The target is an MmcQ/YjbR family DNA-binding protein from Cellulomonas.

Target sequence: MATWEDVAAAVTALPDTAEPTPRRWTAHGRGLVWERPLRRSDHEALGPDAWPGEIVCVRTPDLDAKDALLASAPDVWFTTPHFHGYPAVLARLERLDADEAAEVVTDGWLSLVPRRTARAWLDAHPEVAPG

Starting nanobody, numbered sequentially along the chain: QVQLAESGGGLVQPGGSLRLSCSASGGFSMARVMGWYRQAPGKQRELVASITLMLFYDTNYADSVKGRFTISRDNVEKRVYLEMNNLKPEDTAVYYCNARRRKETYWGQGTQVTVSS

In silico complex, binder last:
Amino acid sequence: MATWEDVAAAVTALPDTAEPTPRRWTAHGRGLVWERPLRRSDHEALGPDAWPGEIVCVRTPDLDAKDALLASAPDVWFTTPHFHGYPAVLARLERLDADEAAEVVTDGWLSLVPRRTARAWLDAHPEVAPG
Amino acid sequence: QVQLAESGGGLVQPGGSLRLSCSASGGFSMARVMGWYRQAPGKQRELVASITLMLFYDTNYADSVKGRFTISRDNVEKRVYLEMNNLKPEDTAVYYCNARRRKETYWGQGTQVTVSS
């Protein structure tokens, strides 16, 4: 169960990030992850699936990554017609695992910062090969 | 959760070729690195080949397979392949597909490759 503190911690762990307004975070000045309450048109599109709790929107590296998240855990991840064709996905925050939130935020961040920054970060954080 | 399925193993004569395939359910693009490991009886599991799935698409190979094996990916079919050419008896092992995220590692069930006359 992720909280807004978990989302903030995931962003704070990454360089070149900021929170210009509460619960809106940027990477290299570009929107990375933010609170996104449902609007009237979203309620109309979602109907009984409209989540009454907290909703977070996260930038994805591309549309394939977005589709993978939507397919992997549809009880957590969702989208709306407003976000069609845009590489961002919504999550029901109370259903999102905190470690998963950190993973998805990190992937979004890697896609938003300059390539040399992303490469340097990956080199400094190598994934350990399983024993 | 990511689940991995391997296919393409079998019995082949020395000098032969096989193509292993690995599919990932639960999100191909959620993994940052995928690859192949192998384990012969009585030996430790060893890296054969790996490929990054984000940004740079770098490949890495064990010295023992360089020039004979090729790892590749197919984003449309959501698969990672290992093309194994000029197979030798010492390549005999169970081959495991592997996928990695920052905190998580996933393994397939393994597929047997046997190189014998």

All structures and binding outcomes here are predictions from modelled complexes, not measurements.

## Candidate 1

Here S29D and D58F are examined together, and predicted binding is diminished. In the parent, S29 in CDR1 hydrogen-bonds to the backbone of target D64, and D58 in CDR2 forms a salt bridge with target R119. The candidate has no reliable pose. Placing an acid near D64 and removing the charge that pairs with R119 could each be costly. The starting design remains the parent.

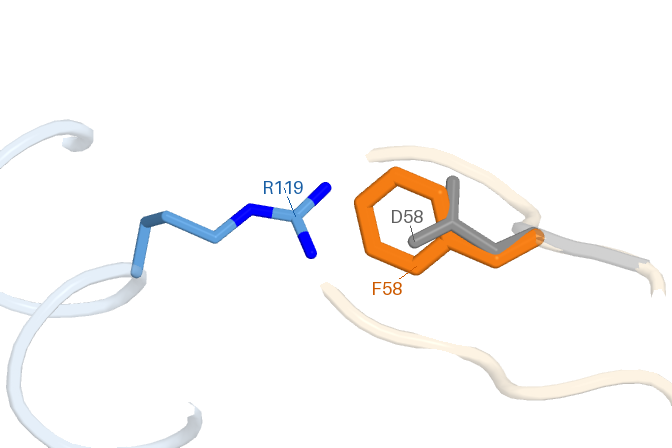
D58F, laid onto the parent's pose, is shown near target R119, with the old side chain gray, the new one orange and the target blue. Throughout, dashed lines are the polar contacts of just the one model drawn; the text follows the consensus of the predictions, so the two can differ.

## Candidate 2

What R32H does to predicted binding is weaken it. The parent's R32, in CDR1, forms salt bridges with target E103 and D107. Histidine is shorter and mostly neutral, so it probably cannot replace them, although the candidate's placement is too uncertain to tell. The parent is kept.

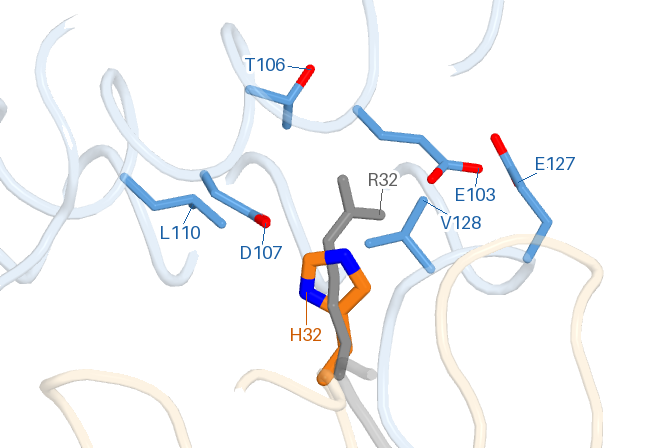
R32H is shown with target E103, D107 and V128.

## Candidate 3

In terms of modelled binding, T105W is neither a clear gain nor a clear loss. Neither threonine nor tryptophan at this CDR3 position touches the target consistently, which may explain the tolerance. Binder S29 loses its hydrogen bond to target D64 at no evident cost. The mutation is not adopted.

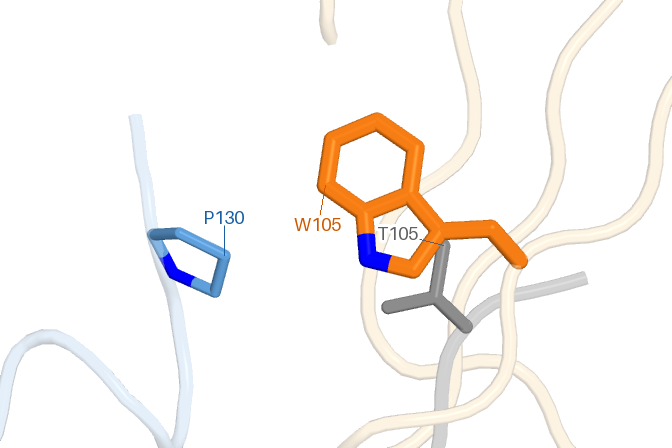
T105W is shown with target P130.

## Candidate 4

Under S29G, R32H and R102Y, predicted affinity moves upward. In CDR3, R102 rests against target E103, whereas Y102 lies against E103, T106, D107 and V128 and hydrogen-bonds to D107 and the E103 backbone. Binder H32 trades the arginine's salt bridges for hydrogen bonds to target D107 and the V128 backbone, while G29 only grazes target D64 and A65.

Elsewhere, binder R101 gains a salt bridge to target D107, binder K103 loses its bridge to target D99, and binder E104 approaches the like-charged target E103. Since R32H alone is unfavorable, the gain presumably depends on one or both of its companions. All three mutations enter the new parent.

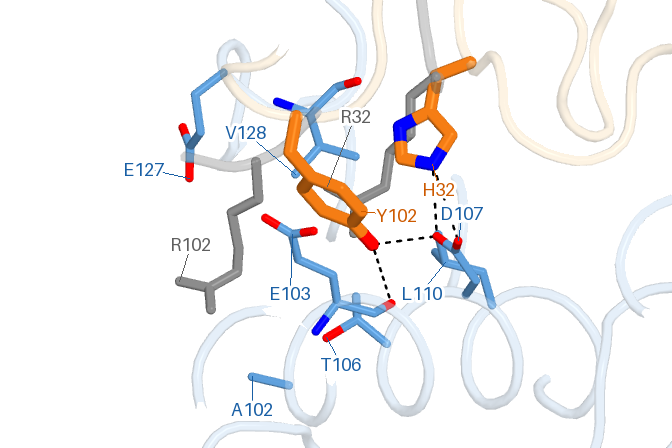
R102Y and R32H are shown with target E103, T106, D107 and V128.

## Candidate 5

Here L55F is examined, and predicted binding is greatly enhanced. L55, in CDR2, contacts target L110. Phenylalanine keeps that contact and the backbone hydrogen bond to target R115, and also reaches P61, D107, S111 and L122. The broader ring appears to fill a largely nonpolar site more completely, outweighing the contact that binder M54 loses with L110. This candidate becomes the parent.

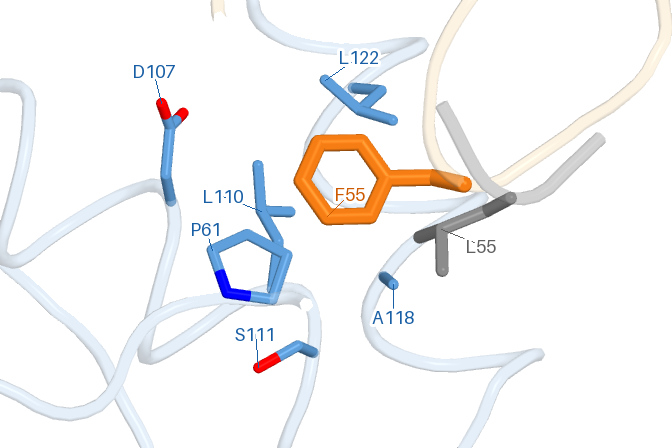
L55F is shown among target P61, L110, S111 and L122.

## Candidate 6

What F55P, Y57E and R101Y do to computed binding is weaken it sharply, and no dependable pose emerges. Proline removes both the ring and the backbone NH at position 55, and tyrosine cannot reproduce the salt bridge from R101 to target D107. Y57 has no lasting target contact in the parent, though its replacement may still contribute. The parent stands.

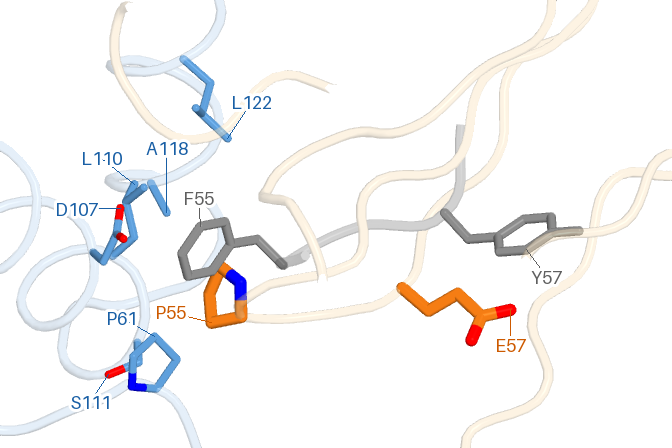
F55P and Y57E are shown with target P61, L110 and L122.

## Candidate 7

In terms of predicted binding, the combination of F55G, D58Q and R101S is a large step backward. The candidate cannot be placed reliably. It gives up the F55 ring and the charges that pair with target R119 and D107, and any of these losses could be responsible. None of the mutations is retained.

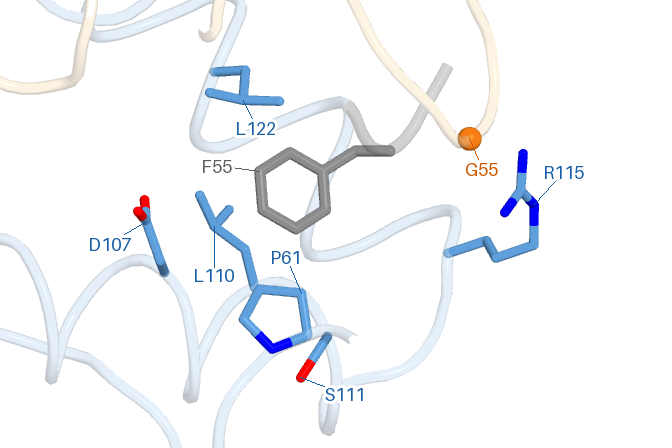
F55G, laid onto the parent's pose, is shown with target P61, L110 and L122.

## Candidate 8

Under Y102N, expected affinity moves steeply downward, and the pose becomes uncertain. Asparagine can form hydrogen bonds, but it is probably too small to span the surface from target E103 to V128 as tyrosine does. Because it is made alone, this mutation shows that the modelled interface depends on position 102. Y102 stays.

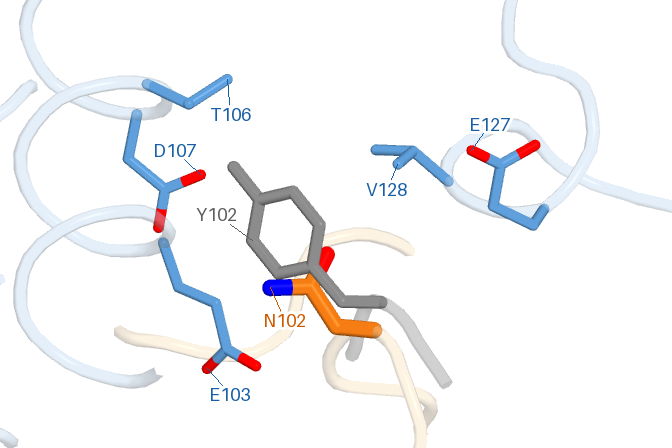
Y102N is shown with target E103, T106, D107 and V128.

## Candidate 9

Here G29I and R101K are examined, and modelled binding is greatly diminished. G29 brushes target D64, A65 and A68, but I29 finds no stable contact, and neighboring M30 loses target L69. K101 keeps the positive charge yet loses the salt bridge to target D107, which suggests that this pairing needs arginine's reach and geometry. The two effects cannot be separated, and the parent is unchanged.

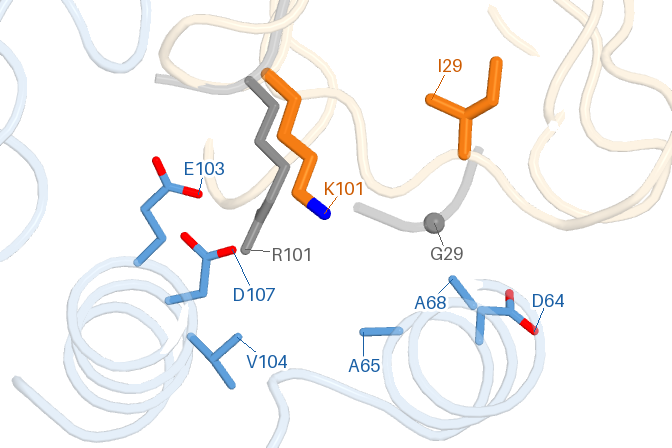
R101K and G29I are shown with target D64, A65, A68 and D107.

## Candidate 10

What M30I and A31L do to predicted binding is strengthen it. In CDR1, M30 lies against target A68 and L69, and I30 adds A65. A branched hydrophobic side chain plausibly suits this nonpolar helical face. Position 31 has no persistent contact before or after, although an indirect contribution remains possible. Both mutations pass into the new parent.

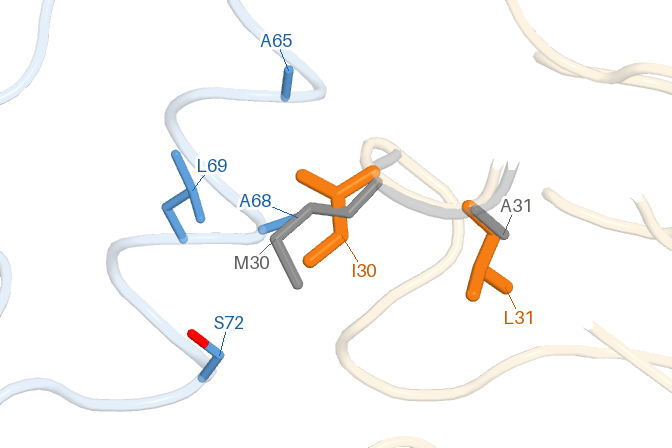
M30I and A31L are shown with target A65, A68, L69 and S72.

## Candidate 11

In terms of computed binding, the set G26I, R101L and Y102F is a major step backward. Position 26 only skims target A68 in either form. L101 loses the salt bridge to target D107, and F102 keeps the ring's packing but lacks the hydrogen bonds to target E103 and D107. The missing polar contacts are a likely cause, with no single mutation isolated. The parent is kept.

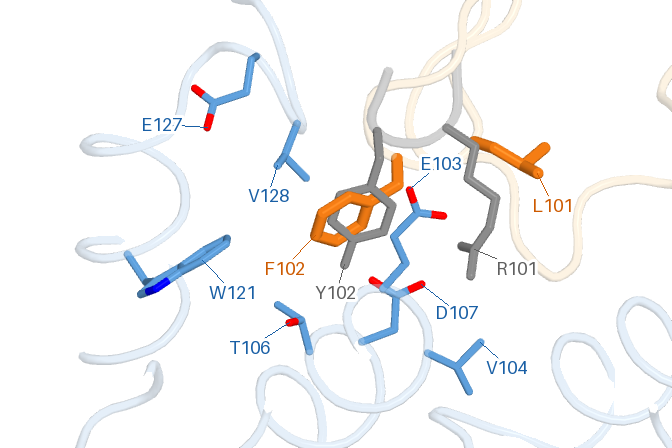
Y102F and R101L are shown with target E103, T106, D107 and V128.

## Candidate 12

Under F55I, predicted affinity falls sharply. Isoleucine touches target L110 and S111 and makes a backbone hydrogen bond to R115, but misses P61, D107 and L122. Binder I30 and M54 gain contact with target D107, while M54 loses target P61 and Y102 loses target T106. As with leucine, hydrophobicity seems a poor substitute for the ring's size and shape. F55 stays.

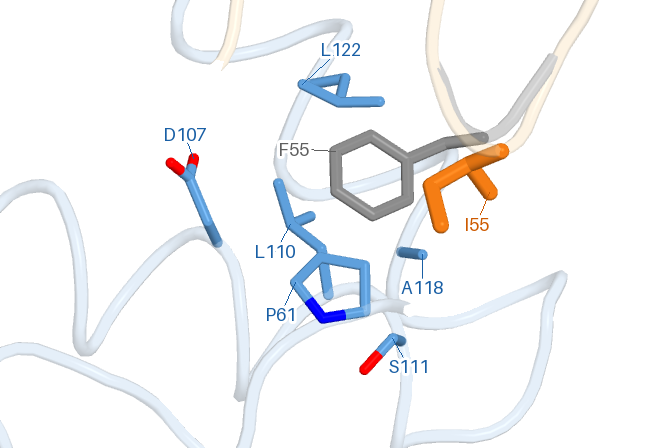
F55I is shown among target P61, L110, S111 and L122.

## Candidate 13

Here G29L, H32F and D58T are examined, and expected binding is much diminished. With no trustworthy pose, the explanation rests on the parent. Leucine adds bulk near target A65, phenylalanine lacks the polar groups that histidine offers target D107 and V128, and threonine has no charge for target R119. The candidate is set aside.

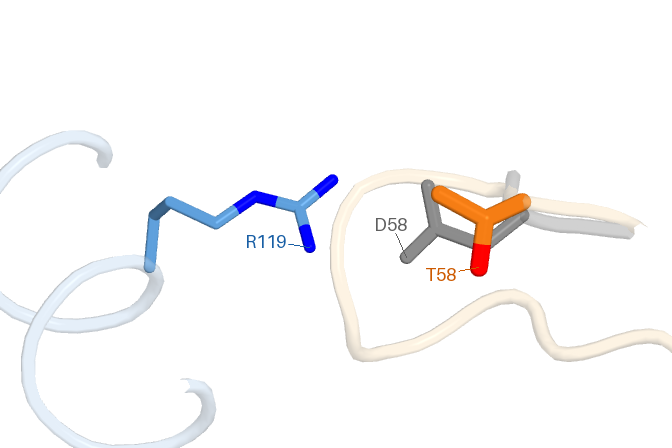
D58T, laid onto the parent's pose, is shown with target R119.

## Candidate 14

What M34V and T105Q do to modelled binding is weaken it. Neither position 34 in CDR1 nor position 105 in CDR3 steadily engages the target before or after, so their contacts do not explain the result. Binder V33 loses target A129, perhaps through a shift in the loop. Neither mutation is kept.

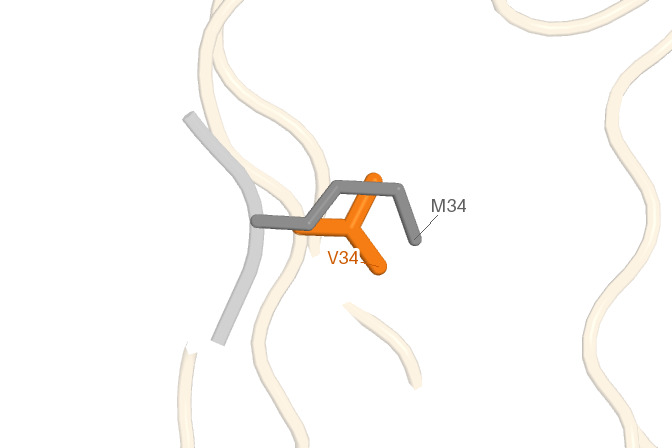
M34V is shown, with no target residue near enough to draw.

## Candidate 15

In terms of predicted binding, the combination of G29R, V33P and Y102E falls far behind the parent, and its pose is unresolved. Glutamate replaces the tyrosine ring with a negative charge beside the acidic target residues E103 and D107. Proline may disturb the contact of V33 with target A129, and arginine may crowd the space near target A65. The parent is retained.

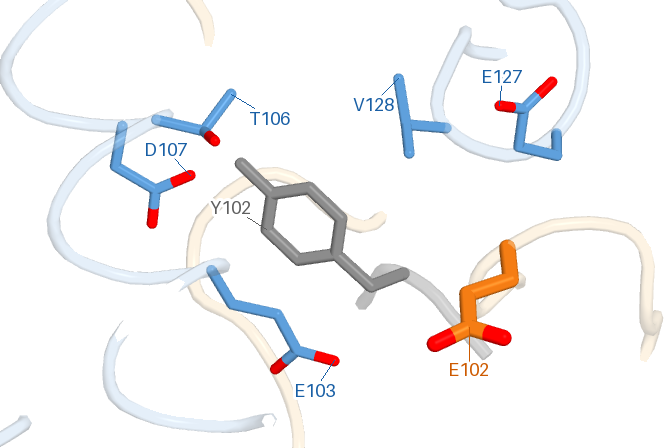
Y102E is shown with target E103, T106, D107 and V128.

## The resulting design

The best design is candidate 10, which carries S29G, M30I, A31L, R32H, L55F and R102Y. Its interface is modelled with confidence, and it is predicted to bind far better than the starting nanobody.

Final sequence: QVQLAESGGGLVQPGGSLRLSCSASGGFGILHVMGWYRQAPGKQRELVASITLMFFYDTNYADSVKGRFTISRDNVEKRVYLEMNNLKPEDTAVYYCNARRYKETYWGQGTQVTVSS

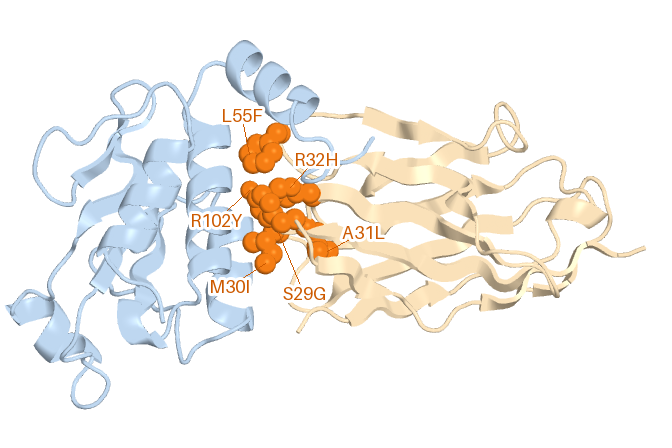
The final complex is shown with the target pale blue, the binder pale orange and the side chains that differ from the start as orange spheres.

The predictions favor two aromatic anchors on the binder, each supported by single mutations. Phenylalanine at 55 fits among target P61, L110 and L122, and tyrosine at 102 combines packing with hydrogen bonds at target E103 and D107. Evidence from combined mutations is less direct, but it favors arginine at 101 and, alongside Y102, histidine at 32 as partners for target D107. It also favors aspartate at 58 opposite target R119, and isoleucine at 30 against target A65, A68 and L69.

The predictions disfavor smaller or aliphatic residues at 55, short or acidic ones at 102, and the loss of polar partners for target D107 and R119. Bulky residues at 29 and lysine at 101 also appear unfavorable, although they are tested only alongside other mutations.